# A nanobody at the active-site face of thioredoxin

The surface this nanobody covers belongs to thioredoxin from Roseiconus lacunae. It includes the tryptophan of the active-site loop, two neighbouring loops whose backbones offer hydrogen bonds, and a more polar patch to one side.

Target sequence: MKEIGESDFQSVVLDSEGVVLVDFWATWCGPCQRQGPVIDELSTEMGKQFVFAKVDIDQHPNLAYEYGIEALPTLMVFKGGKAVEQLVGMHDADQLRKSLESAAAE

Starting nanobody: EVQLVESGGGLVQPGGSLRLSCTASGMTISGNVAGWYRQAPGNQRELAATILDDGRLIYADSVKGRFTISRDKNTVYLQMNSLKPEDTAVYYCHLVDTSNPIAYIFYWGQGTQVTVSS

Here is the predicted structure of the unmutated complex.
Amino acid sequence: MKEIGESDFQSVVLDSEGVVLVDFWATWCGPCQRQGPVIDELSTEMGKQFVFAKVDIDQHPNLAYEYGIEALPTLMVFKGGKAVEQLVGMHDADQLRKSLESAAAE
Amino acid sequence: EVQLVESGGGLVQPGGSLRLSCTASGMTISGNVAGWYRQAPGNQRELAATILDDGRLIYADSVKGRFTISRDKNTVYLQMNSLKPEDTAVYYCHLVDTSNPIAYIFYWGQGTQVTVSS
Repeated sequence: MKEIGESDFQSVVLDSEGVVLVDFWATWCGPCQRQGPVIDELSTEMGKQFVFAKVDIDQHPNLAYEYGIEALPTLMVFKGGKAVEQLVGMHDADQLRKSLESAAAE
Repeated sequence: EVQLVESGGGLVQPGGSLRLSCTASGMTISGNVAGWYRQAPGNQRELAATILDDGRLIYADSVKGRFTISRDKNTVYLQMNSLKPEDTAVYYCHLVDTSNPIAYIFYWGQGTQVTVSS
């Protein structure tokens, strides 16, 4: 899972024509630490189809503010540079797979 | 319902001091994560200081040794000493409710202006 921030968010997420999952997280956030491995496993399974990235909100608080992040973890699904789904809190692999496949079919 | 009330900003000369306060109602600050972020004109919002739920302190390098974060039950404080013109910014209180094991919810204050000018 690629770590991104303000310098590469545009090119990795907004300029992508495909589907990107972005994990907004923090190092001190317990549920975030449990979510990360789930997404890492999905990225191994589906990384040819989808882009998987994470944003540390302590390092990049302006991105969290710009996208209205009010809880951690928050997972955002982008398609063609537009946010199409916001998943608040921890989600399991089946939930995330459904969201990614749904976004791809749009 | 959680509400945050910030105070303590103002105009100060270089080398001066200010103390910011952020009082929470609807939840406690002790046992949660609380902190201060700042945004100077034309710049991105950045962390200034955080106190974690276990009491650990995190400071931005630019404020270490000059700023001190502290808290009591319902209020988080930022003591700002040896203020410099580059500390001029809107300072935002940030509170994180860590009681939910699957999602940490945060709240922002409306901001208080700090201006350091000779």

Numbering is sequential along each chain, with no antibody scheme. All structures and outcomes here are computed predictions, untested in the lab.

The binder's CDR3 loop runs past target P31, making backbone hydrogen bonds with target E70, L72 and M90. Binder V33, L52, V96 and Y104 gather around target W28, while framework residue Y37 hydrogen-bonds to target D58. Each mutant makes one or two swaps in the working design, the best nanobody so far, and is compared with it.

## CDR3 along the active-site loop

Does Y104M improve recognition of the target? Prediction: No, recognition worsens. Methionine keeps tyrosine's contacts with target W28, C29 and P31 and its backbone bond to L72. A flexible chain may simply fit this surface less snugly than a flat ring.

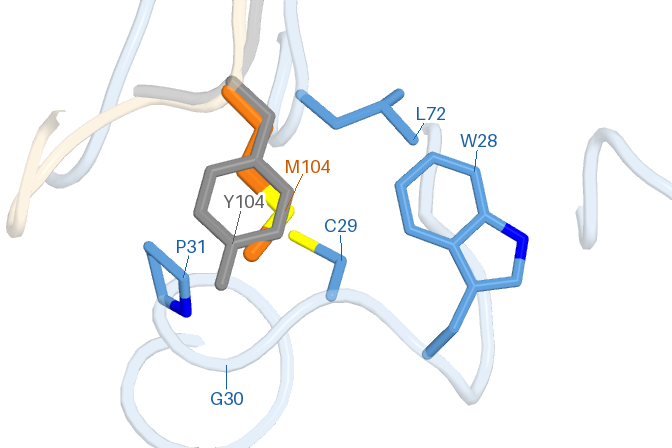
Y104M beside target W28, C29 and P31, with the old side chain gray, the new one orange and target residues blue. In every panel, a dashed line is a polar contact in that particular model; the text counts only contacts that most of the models share.

Suppose I102L were present. Would the nanobody bind more poorly? Prediction: No, about as well as before. Leucine loses the packing against target M90 but keeps the backbone bond to it, suggesting that isoleucine's packing adds little.

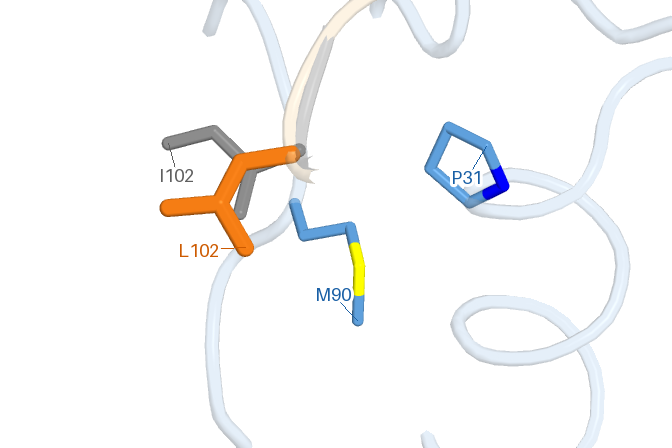
I102L beside target P31 and M90.

In what direction, if any, would A103P/F106I move binding? Prediction: Downward. Proline meets target A71 and V88, where alanine hardly engaged, but isoleucine loses phenylalanine's reach to target I57 and I69. Hydrogen bonds to target R34 and M90 also disappear, perhaps because proline constrains the loop. Either swap could be responsible.

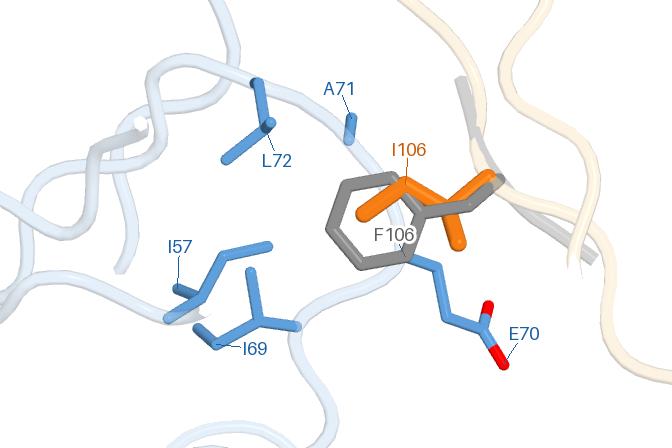
F106I among target I57, I69 and L72.

Does Y104F/F106G confer better recognition? Prediction: No, it gets worse. F104 retains tyrosine's contacts, while G106 keeps only the backbone bond to target E70. Emptying the hydrophobic site around target I57, I69 and L72 is the likelier cost, though the swaps are not separated.

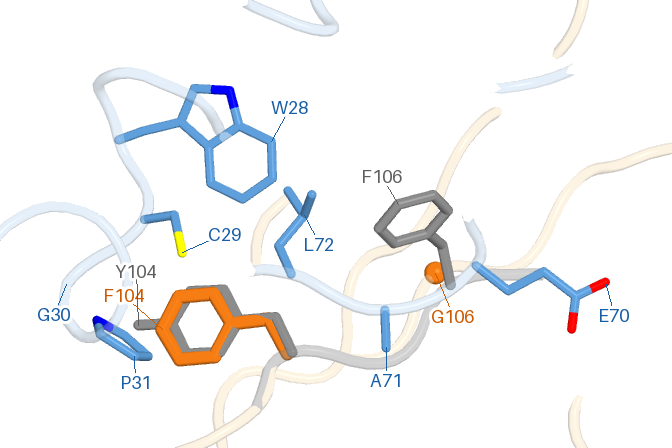
Y104F/F106G with target W28, P31, E70 and L72.

Suppose the binder carried P101W/Y104I. Would it be a poorer binder? Prediction: Yes, a far poorer one. Beforehand, binder P101 bonds through its backbone to target R34, and Y104 lies against the active-site loop. The mutant cannot be placed reliably on the target, so there are no new contacts to interpret.

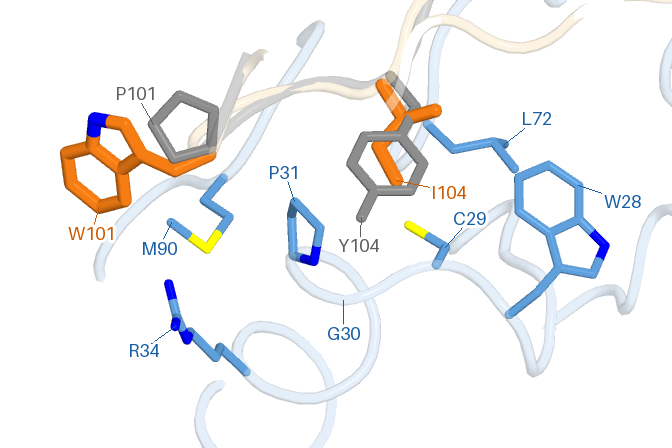
P101W/Y104I with target W28, P31 and R34.

Which way, if any, would I102Y/I105S shift binding? Prediction: Upward. Tyrosine keeps both the backbone bond and the packing with target M90, and serine, like isoleucine, only grazes target E70 and A71. Elsewhere, binder Y37, H94 and Y104 gain packing on target D58, W28 and G30 respectively, while framework packing on target N62 and Y65 lapses. An aromatic ring may suit methionine's sulfur, but neither swap can claim the gain alone. Both enter the working design.

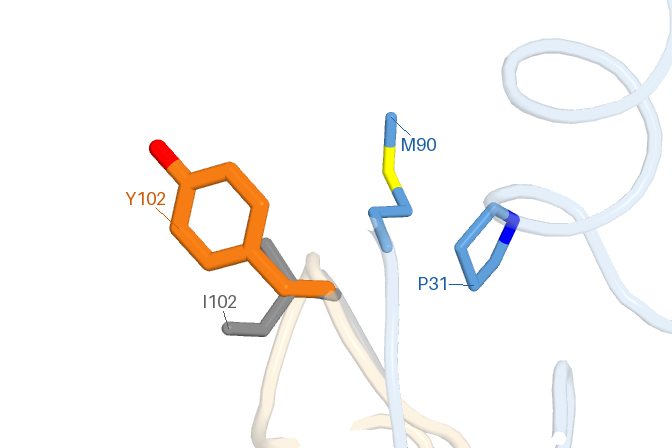
I102Y beside target P31 and M90.

Does A103L improve recognition? Prediction: No, it worsens sharply. Leucine presses against target A71, V88 and G89, where alanine made little contact, yet the packing just gained on target D58, W28 and G30 is lost. The larger side chain may push the binder out of position.

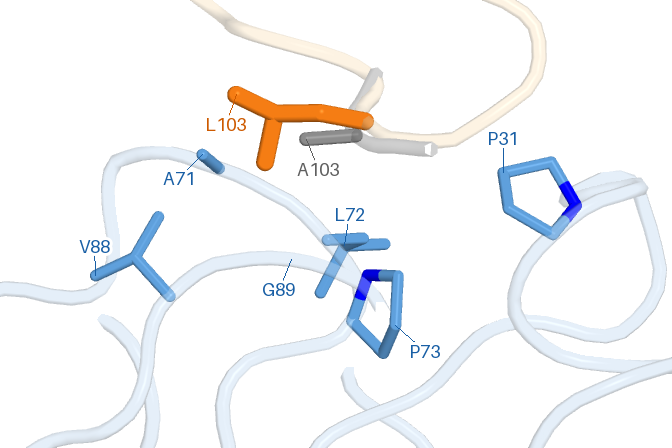
A103L near target A71, V88 and G89.

With Y104I/F106Y present, would the nanobody bind more poorly? Prediction: Yes, much more poorly. The original rings cover the target's active-site loop and the site around its I57 and I69, but the mutant has no dependable modelled placement. The earlier mutant with Y104I behaved likewise, which casts suspicion on that swap without isolating it.

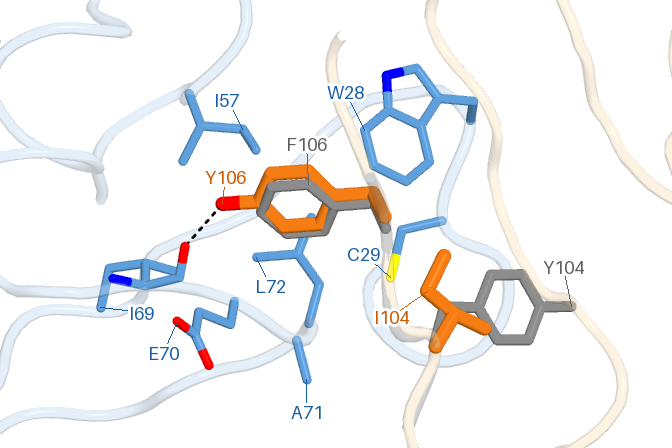
Y104I/F106Y with target W28, I57, I69 and L72.

In what direction, if any, would A103V/S105R move binding? Prediction: Upward. Two residues that only brushed the target now rest against it, valine on target G89 and arginine on target A71. Valine may fill a space too tight for leucine, and arginine brings positive charge near target E70, though their shares are unknown. Both are carried forward.

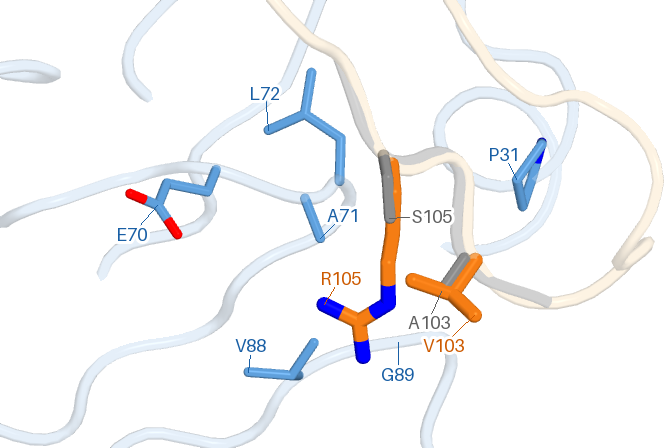
A103V/S105R near target E70, A71 and G89.

## Around target W28

Does V33L give better recognition of the target? Prediction: Yes, recognition improves. This CDR1 position touches target W28 before and after, and binder R105 now forms a salt bridge with target E70. Leucine's extra reach may seat the tryptophan better and let CDR3 settle. L33 joins the working design.

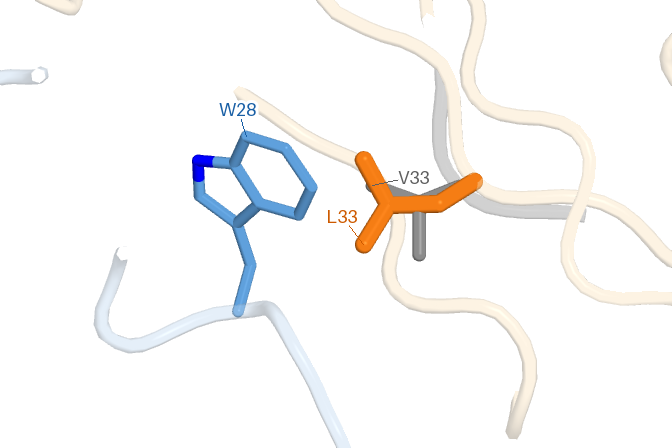
V33L beside target W28.

Suppose V96I were present. Would binding suffer? Prediction: Yes, greatly. Isoleucine contacts target W28 as valine does, but the salt bridge from binder R105 to target E70 is lost. One added carbon may be enough to crowd this spot.

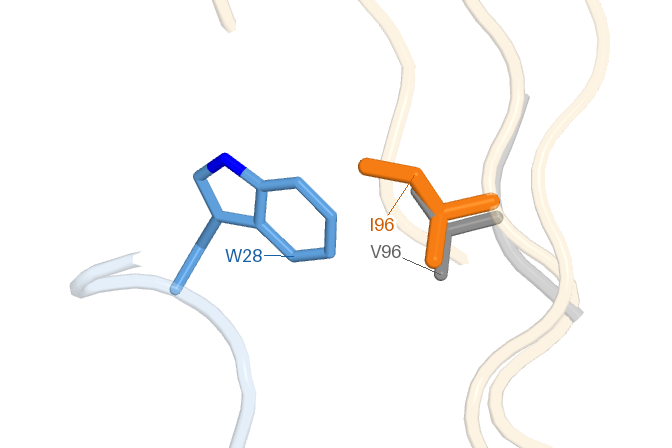
V96I beside target W28.

Which way, if any, would L33W/P101R move binding? Prediction: Steeply downward. Tryptophan still meets target W28, and arginine keeps the backbone bond to target R34, but binder Y37 loses its hydrogen bonds to target W28 and D58. Bulk at 33 could displace the framework, while arginine could loosen the loop or be repelled by target R34.

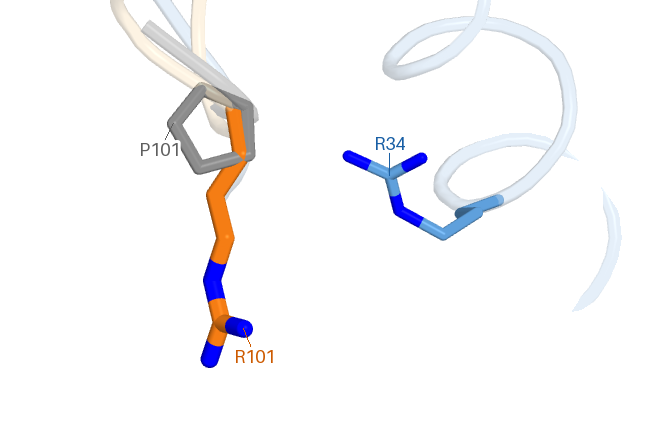
P101R beside target R34.

## CDR3 against the target's E70 and M90 loops

Does Y102V/V103F improve recognition? Prediction: No, it becomes far worse. Valine keeps the backbone bond to target M90 but loses the packing. Phenylalanine, despite its size, only skims the surface around target G89, where valine had rested. Binder Y37 also loses its bond to target W28. Moving the ring one position along apparently suits this surface poorly.

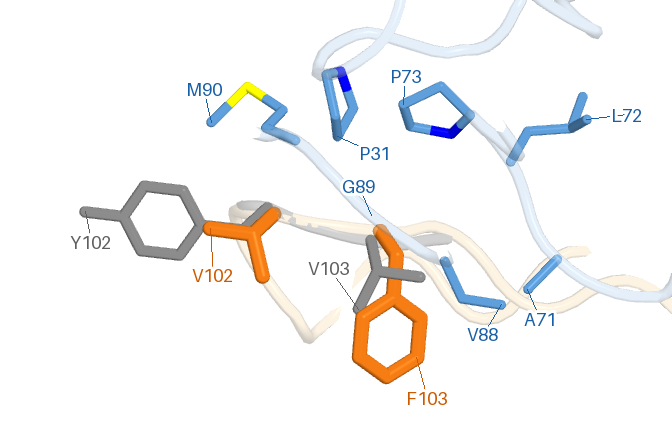
Y102V/V103F near target P31, G89 and M90.

Suppose the design carried V103L/R105G. Would it be a poorer binder? Prediction: Yes, a poorer one. Leucine adds contacts with target A71 and V88, while glycine gives up the salt bridge to target E70 and arginine's packing on A71. Both may cost something, since leucine at 103 was already unfavourable on its own.

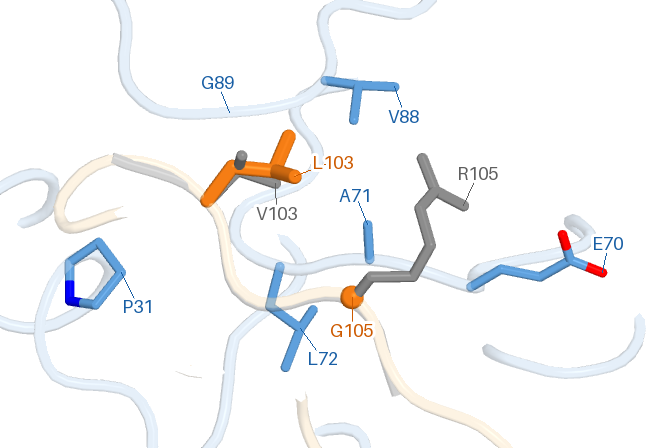
V103L/R105G near target E70, A71 and V88.

## Between target W28 and I69

In what direction, if any, would V96T/F106L move binding? Prediction: Downward. Threonine stays against target W28 but puts a hydroxyl in a nonpolar contact. Leucine no longer reaches target I57, I69 or A71, and the salt bridge to target E70 disappears. Poorer hydrophobic packing at either position could explain the drop.

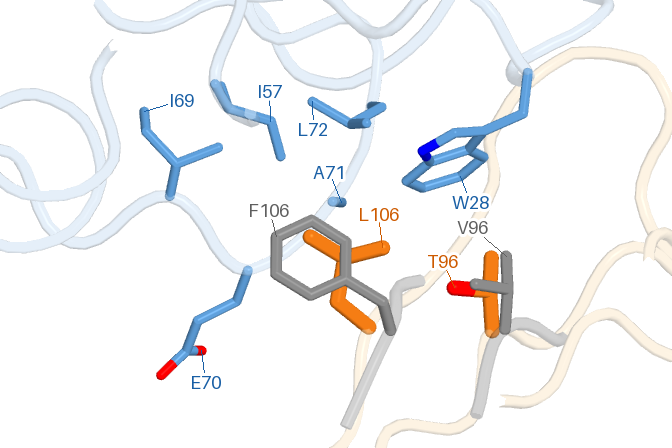
V96T/F106L with target W28, I57 and I69.

Does Y102L/F106W confer improved recognition? Prediction: No, recognition declines. Leucine maintains the contacts with target M90, and tryptophan touches everything phenylalanine did. However, target E70 loses both its backbone bond to binder position 106 and its salt bridge, hinting that the larger ring shifts the loop.

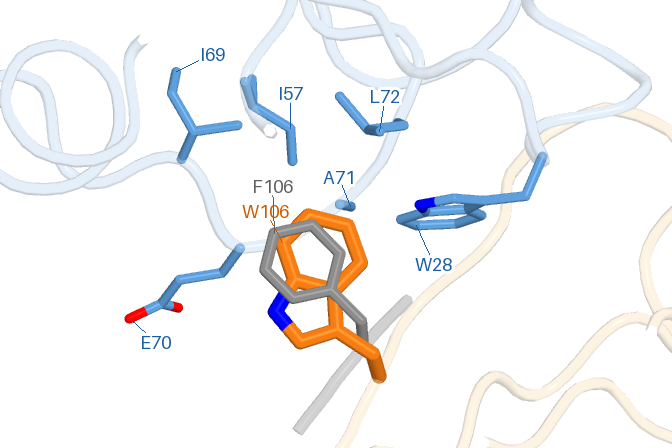
F106W among target W28, I69 and E70.

If Y104K were present, would the nanobody bind less well? Prediction: Yes, far less well. Lysine holds on to target C29, P31 and the L72 backbone bond, but leaves W28 and G30. Target W28 also loses its packing with binder L33 and its bond to binder Y37. A slender, charged chain seems a poor substitute for a ring on this nonpolar surface.

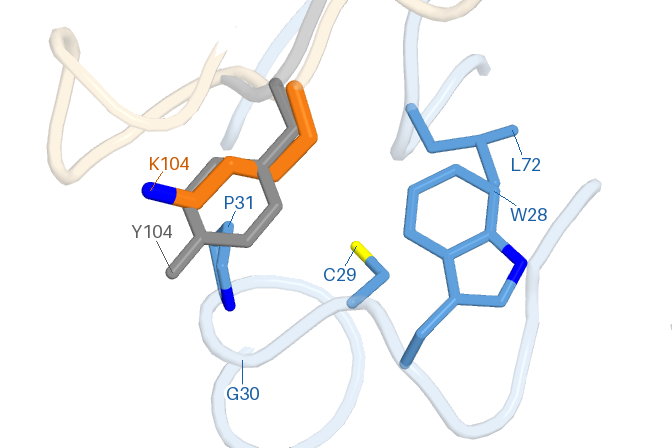
Y104K beside target W28, G30 and P31.

Which way, if any, would V96L/F106V shift binding? Prediction: A long way down. Leucine remains on target W28, while valine falls short of target W28, I57 and I69. Binder Y104 also slips off target G30. Crowding at 96 and underfilling at 106 are both plausible.

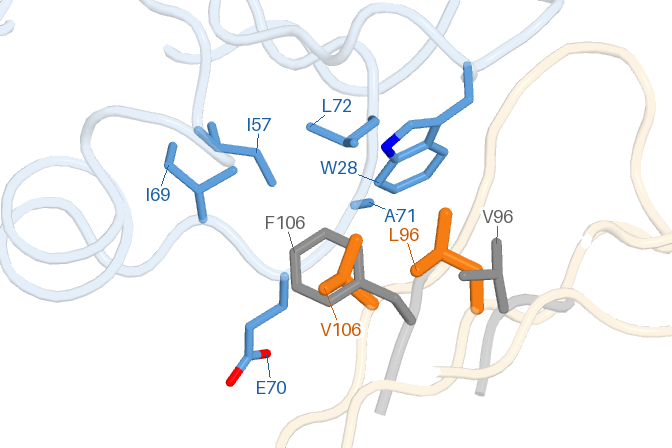
V96L/F106V with target W28, I57 and I69.

Does L33I/F106R improve recognition? Prediction: No; recognition is about the same. Isoleucine keeps the contact with target W28. Arginine gives up most of the ring's packing but stays on target E70 and adds a hydrogen bond to the backbone of target I69. Binder Q44 gains a bond to the backbone of target N62, while binder Y37 loses its bond to target W28. The new polar contacts may offset the losses, and the working design stays as it is.

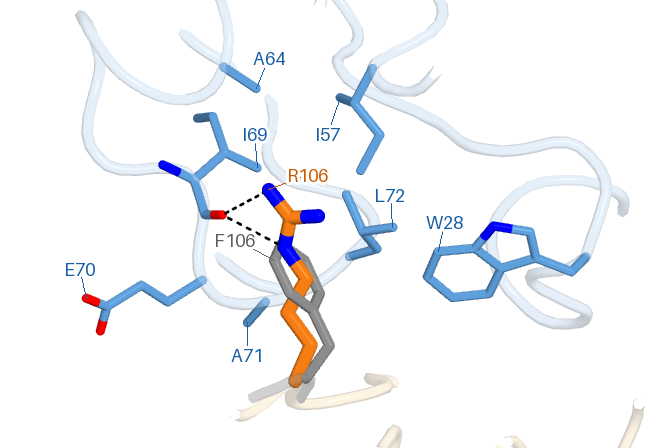
F106R among target I57, I69 and E70.

## What this surface wants from a binder

The best design carries V33L/I102Y/A103V/I105R and is predicted to bind far better than the starting nanobody, with a confidently modelled interface.

Final sequence: EVQLVESGGGLVQPGGSLRLSCTASGMTISGNLAGWYRQAPGNQRELAATILDDGRLIYADSVKGRFTISRDKNTVYLQMNSLKPEDTAVYYCHLVDTSNPYVYRFYWGQGTQVTVSS

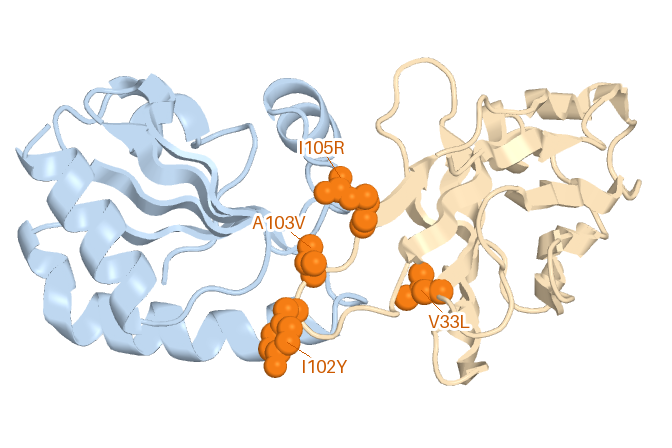
The final complex, with the target pale blue, the binder pale orange and side chains that differ from the start as orange spheres.

The predictions favor a CDR3 whose backbone bonds to target R34, E70, L72 and M90, with tyrosine at binder position 104 covering the active-site loop. Phenylalanine at 106 suits the hydrophobic site by target I57 and I69. Its replacements all come with a second swap, and only the mutant containing arginine holds level.

Around target W28, they favor leucine at binder position 33 and valine at 96, with framework Y37 bonded to target W28 and D58. Along CDR3, the preferred combination is tyrosine at 102 against target M90, compact valine at 103 against target G89, and arginine at 105 paired with target E70, although these arrived in double swaps.

The changes to avoid, by these predictions, are removing the ring at 104, going larger than valine at 96 or 103, and shrinking the side chain at 106. Extra local contact is a poor guide here, because a bigger side chain can touch more of the target while undoing contacts elsewhere.